# Substitutions in a minibinder against sugar fermentation stimulation protein B

The target is sugar fermentation stimulation protein B, modelled with this sequence: MDKLIDWHPADIIAGLRKKGTSLAAESRKNGLSSSTLANALIRSWPKGESIIAAALETDPWIIWPSRYHDPVTHEFIDRRQRIRHSGKK

The starting design is a minibinder of 71 residues: EEEEEDYAEPLEEDSPDNKLFRWIRRNFPKEFRAVMLLMRNAKGLEGEYKAEMAFVEFGEEAKAEYLKENQ

Structure prediction before any mutation:
């Protein structure tokens, strides 16, 4: 209750494997190089997180609650709806 | 290599994950490049799974070093 618990990166990769895919496959499906999507495991990156979550058939804030909640108030932060989106600077 | 297309990153410079990512790139550039190439060259889902697990292992080891130096 007092901590946000993100999925372990190994569980993310195993989950994708169980779905018959991989970070590399999902990366390529989204126009990225095979290795690019893996960066979301160690870098806060809403676009990559959404791609991974969709492949796992869940939401990014389920996988990375710490990236989508205020660490003190636990208020939800929907980082996918930032002003800066595709097609602009 | 620039990441200008992801404008959300400049607004989150103090994010723990972004600080870790930058620290890894600065302190283990050759090791990071090696695991990225391993993933890029992997063949098939089995090969990709193994390479991606190697990336996770690298990341866990690097994070442990980061935490020791930045506590």

The site is largely helical. Binder helix 4 lies across a nonpolar surface that includes target P9, A10, I13, L23, A38, L41 and I42, with target R17 and R28 offering positive charge. Helix 3 meets target S35, and helix 2 reaches the loop bearing target R43 and S44. Target residues are labelled as such throughout, and all others belong to the binder.

All structures and changes in binding are computed predictions, not measurements. Each round is compared with the working design, the best found up to that point.

## Round 1: F to Y at position 21, G to S at 44, L to K at 45

The variant ranks level with the starting design and is set aside. Y21 keeps the ring's packing against target I42 and R43 but loses target N39. K45 gives up most of leucine's contact with target G20 and T21, and S44 has no lasting partner.

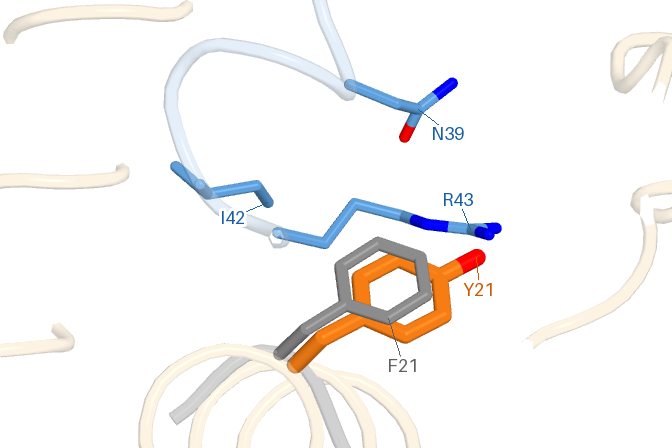
F to Y at position 21, with the old side chain gray, the new one orange, and target N39, I42 and R43 blue. Dashes in these pictures mark polar contacts in a single prediction; the text goes by what most predictions agree on, which may be fewer bonds.

## Round 2: Y to W at position 7, N to E at 18, Y to W at 49

The ranking hardly moves, so the starting design stays. W7 leaves target K89 for target N39, R43 and W45. E18 trades a hydrogen bond to the target S44 backbone for a salt bridge with target R43, while W49 exchanges target I13 for target T21 and S22. These gains and losses may offset one another.

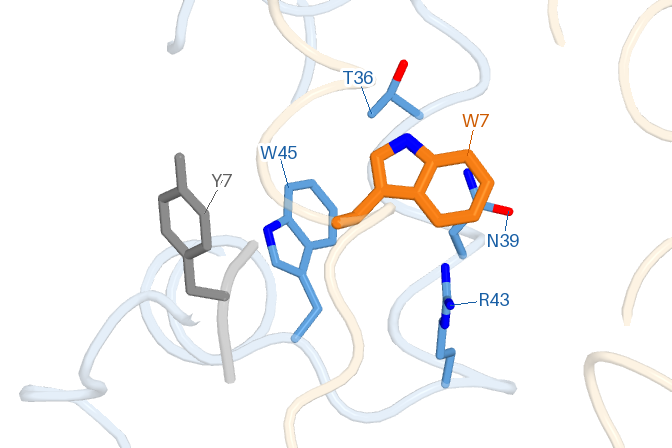
Y to W at position 7 near target N39, R43 and W45, with the old binder superposed on the new pose.

## Round 3: Y to R at position 7, E to R at 9, E to P at 12

This combination is computed to be neutral and is not kept. The pose shifts, and both the Y7 contact with target K89 and the E12 salt bridge with target R82 disappear, suggesting that neither is essential.

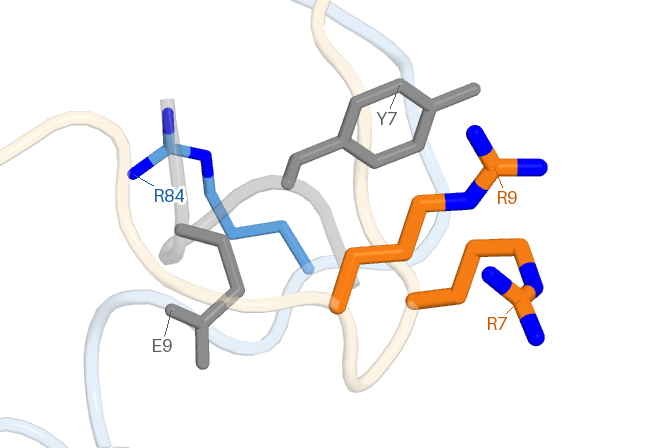
Y to R at position 7 and E to R at 9, with target R84 and the old binder superposed on the new pose.

## Round 4: E to D at position 4, R to T at 40, F to N at 55

The variant ranks far lower and is rejected. It yields no reliable model of the complex. Previously, F55 lay against target A38, L41 and I42, whereas E4 and R40 made little or no contact. Putting a small polar amide on that hydrophobic patch is the likeliest cause, although the substitution is not isolated.

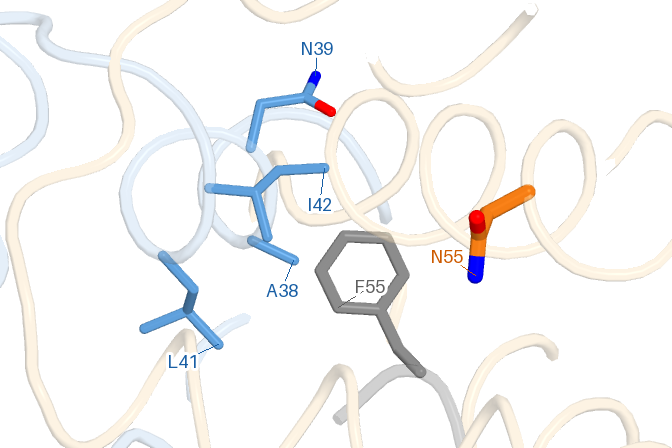
F to N at position 55 beside target A38, L41 and I42, with the variant superposed on the earlier pose.

## Round 5: Y to D at position 7, D to N at 17, M to K at 36

Together these rank higher, and all three enter the working design. N17 loses aspartate's salt bridge with target R67, stays against target R43 and gains a hydrogen bond to target S44. Where methionine only rested on target S35, the K36 amine bonds to that residue's backbone and to target N39. D7 merely grazes target R43, while L20 and I24 settle onto target I42. Both the hydrogen bonds and the added nonpolar packing could contribute.

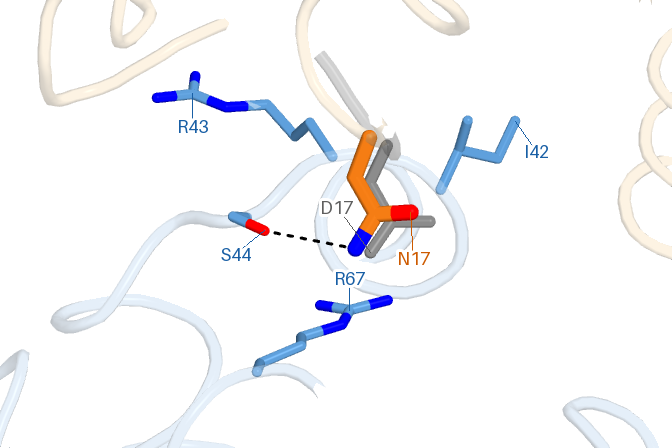
D to N at position 17 with target I42, R43, S44 and R67.

## Round 6: D to Y at position 7, R to S at 40, E to D at 48

Predicted binding is about the same, and the working design stands. In a shifted pose, S40 loses arginine's hydrogen bond to target S35, but the shorter D48 still reaches target S22, A24 and R28. The restored Y7 makes no stable contact, and its return without net cost hints that position 7 mattered little in round 5.

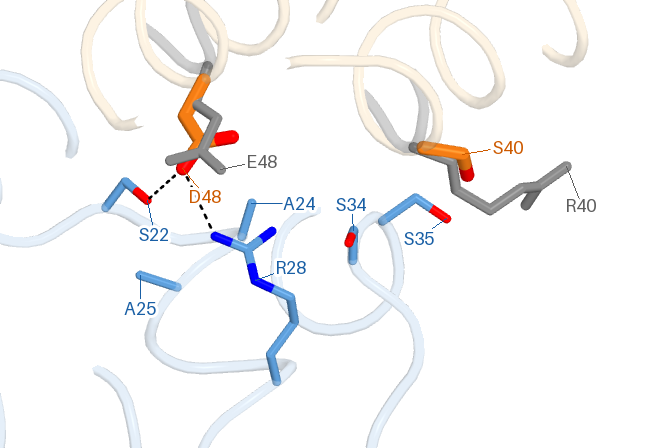
E to D at position 48 and R to S at 40, with target S22, A24, R28, S34 and S35.

## Round 7: N to Y at position 17, N to T at 18, V to L at 56

These substitutions are computed to be unfavorable and are dropped. Y17 spreads over target R43, S44 and R67 and bonds to target S66, but both asparagine hydrogen bonds to target S44 vanish. The larger L56 gains target H8 and loses target I13, and M53 loses target A10. Either the altered loop contacts or disturbed helix 4 packing could be responsible.

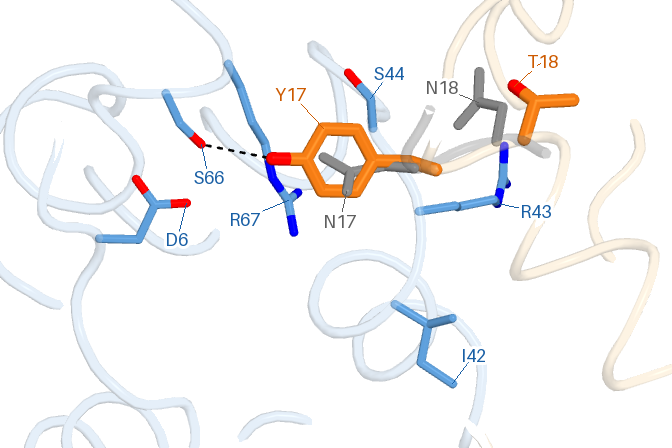
N to Y at position 17 and N to T at 18, with target R43, S44, S66 and R67.

## Round 8: L to V at position 11, N to Q at 17, Y to A at 49

The result ranks alongside the working design and does not replace it. Q17 lies against target R43, S44 and R67 without asparagine's hydrogen bond, and V11 remains peripheral. A49 surrenders most of tyrosine's packing on target I13 and R17, so that ring appears less important than its size suggests.

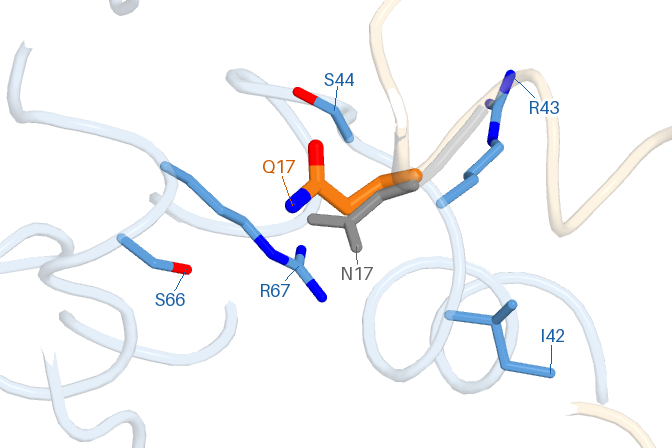
N to Q at position 17 with target R43, S44 and R67.

## Round 9: E to N at position 1, D to H at 6, F to Y at 21

This variant ranks higher and becomes the working design. Y21 touches target N39, I42 and R43 just as phenylalanine did, N1 and H6 have no persistent partners, and E12 loses its salt bridge with target R82. The contacts do not explain the gain, and Y21 also appeared in the neutral first round.

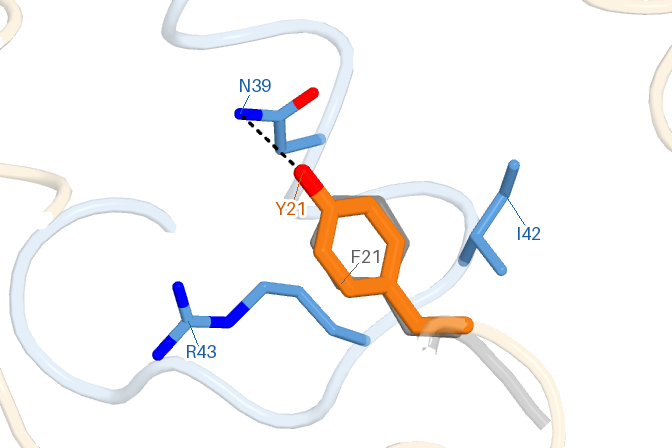
F to Y at position 21 with target N39, I42 and R43.

## Round 10: A to G at position 8, K to R at 30, K to L at 63

A lower ranking rules this set out. None of these positions holds a stable target contact before or after. Elsewhere, the binder's N-terminal region gains contacts, while L20 and I24 leave target I42 and Y21 leaves target N39. An indirect effect is plausible, perhaps through glycine loosening helix 1.

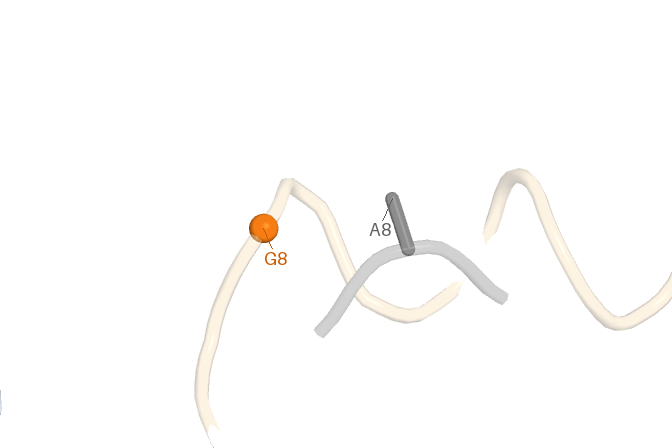
A to G at position 8, with the old binder superposed on the new pose and no target residue near enough to draw.

## Round 11: H to D at position 6, K to R at 19, K to R at 30

The computed effect is neutral, and nothing is carried forward. D6 only brushes target T36, and both arginines preserve positive charge without engaging the target. Tolerance of R30 here points toward G8 or L63 as the difficulty in round 10.

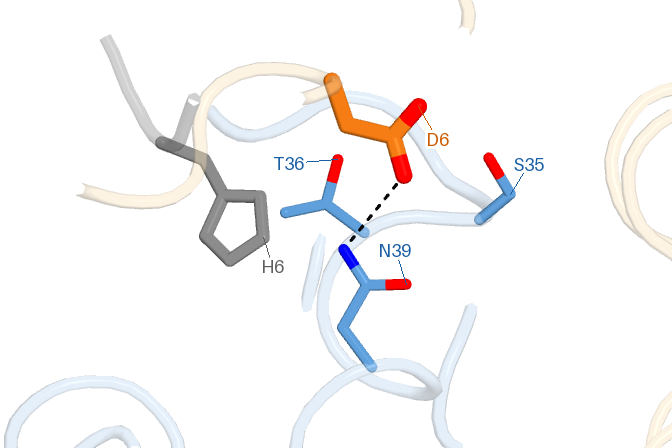
H to D at position 6 near target S35, T36 and N39, with the old binder superposed on the new pose.

## Round 12: H to D at position 6, A to G at 8, G to A at 59

The variant ranks lower and is discarded. D6 and G8 make no lasting contact, while the new methyl group of A59 meets target I42. E46 gains a salt bridge with target R17, and E48 loses packing on target S22. G8 is shared with round 10, consistent with a cost to helix stability, though crowding by A59 is also possible.

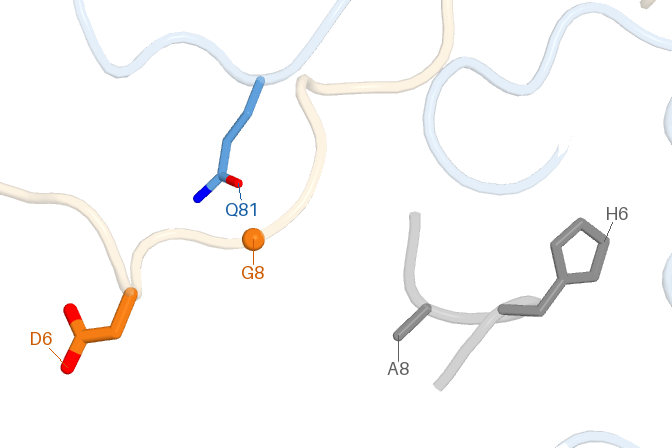
H to D at position 6 and A to G at 8, with target Q81 and the old binder superposed on the new pose.

## Round 13: Y to W at position 21, E to L at 52, E to D at 60

This set is computed to be strongly unfavorable and is rejected. No dependable pose emerges. In the working design, E52 lies against target I13 and L23 and accepts hydrogen bonds from the backbone of target L23 and A24. Leucine cannot satisfy those backbone groups, which may explain the large drop. Extra bulk at position 21, beside target I42, and a shorter reach from position 60 to target H8 may also contribute.

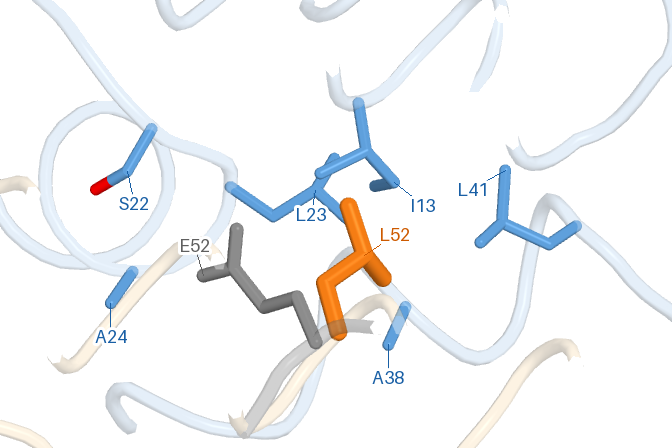
E to L at position 52 among target I13, L23 and A24, with the variant superposed on the earlier pose.

## Round 14: E to D at position 12, N to P at 17, F to M at 28

The variant ranks below the working design, which is retained. P17 still touches target R43 but loses the hydrogen bond to target S44, and D12 and M28 make little or no contact. As in round 10, L20 and I24 part from target I42 and Y21 from target N39, suggesting that proline's constrained backbone changes how helix 2 sits.

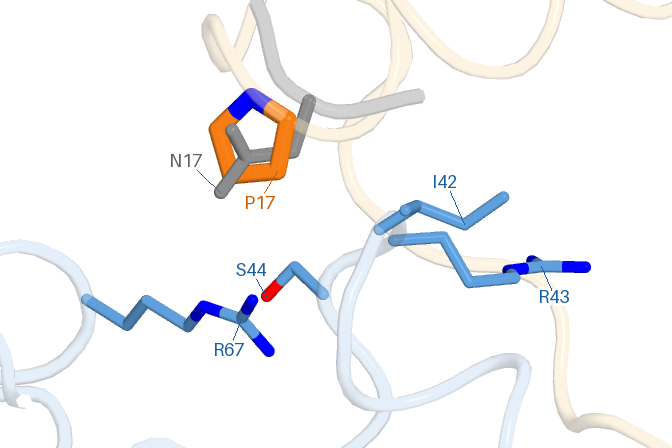
N to P at position 17 with target I42, R43, S44 and R67.

## Round 15: N to D at position 18, Y to F at 49, F to Y at 55

The prediction is unfavorable, so none is adopted. D18 loses the bond to the target S44 backbone, possibly because aspartate lacks the amide donor. F49 retains target I13 and R17. Y55 keeps its hydrophobic partners and adds a hydrogen bond to the target A38 backbone, which may not repay the cost of burying a hydroxyl.

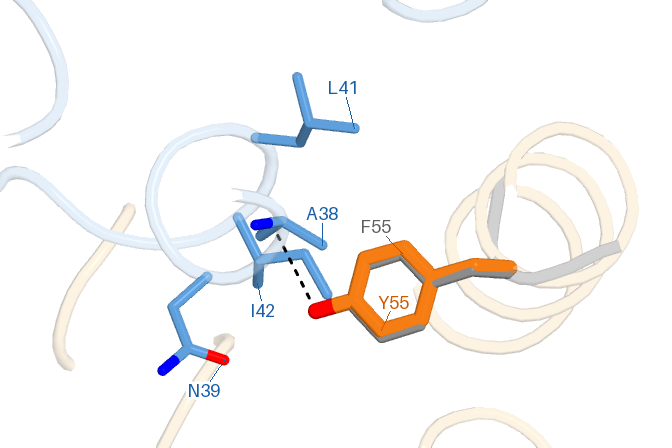
F to Y at position 55 with target A38, N39, L41 and I42.

## Round 16: E to Q at position 12, R to Y at 40, E to D at 48

These substitutions rank lower and are not kept. Y40 loses arginine's hydrogen bond to target S33, D48 preserves glutamate's partners, and Q12 has none. L45 loses target G20 and Y49 moves from target I13 to target T21, but both shifts also accompanied D48 in the neutral round 6. A bulky ring at position 40, beside the target's serines, is therefore the more plausible cause.

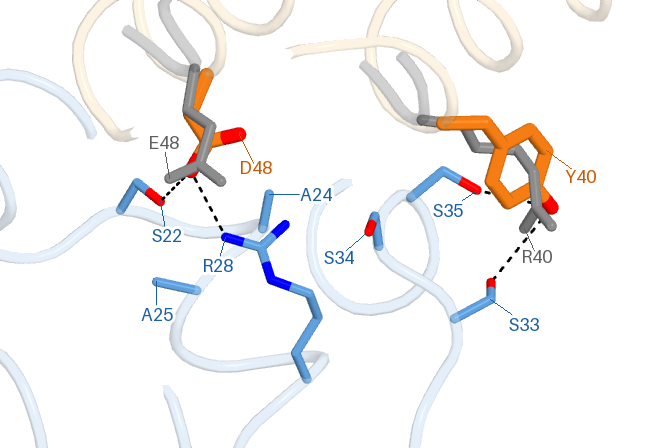
E to D at position 48 and R to Y at 40, with target S22, A24, R28, S33 and S34.

## The resulting design and the target's preferences

The best design comes from round 9 and ranks far higher than the start: NEEEEHDAEPLEEDSPNNKLYRWIRRNFPKEFRAVKLLMRNAKGLEGEYKAEMAFVEFGEEAKAEYLKENQ

It carries N1, H6, D7, N17, Y21 and K36, and its interface is predicted with confidence.

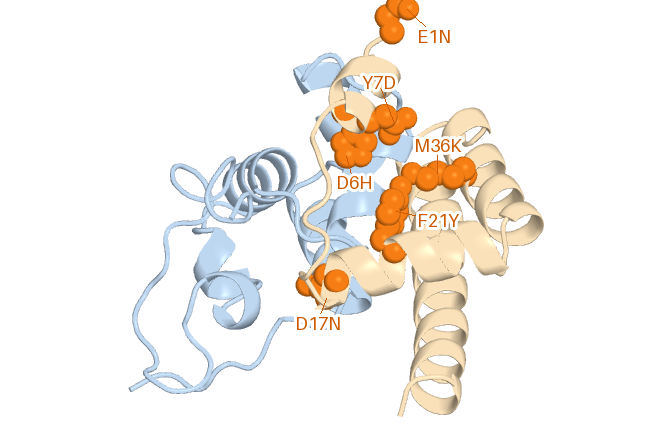
The final complex, with the target pale blue, the binder pale orange and side chains that differ from the start as orange spheres.

Because substitutions come in groups, preferences at single positions remain inferences. The predictions favor an interface built on helix 4, with phenylalanine at position 55 against target A38, L41 and I42, and glutamate at 52 bonding to the backbone of target L23 and A24. Nonpolar M53 and V56 cover target P9, A10 and I13, and either acidic residue at 48 can pair with target R28.

Around this core, the predictions favor amides at 17 and 18 near target S44, lysine at 36 near target S35 and N39, and L20, I24 and a tyrosine or phenylalanine at 21 around target I42. Positions 7 and 49 appear permissive. The largest predicted losses accompany a small polar residue at 55 or a nonpolar one at 52. Glycine at 8, proline at 17, threonine or aspartate at 18, and tyrosine at 17, 40 or 55 also occur only in lower-ranking variants, so the predictions favor avoiding them.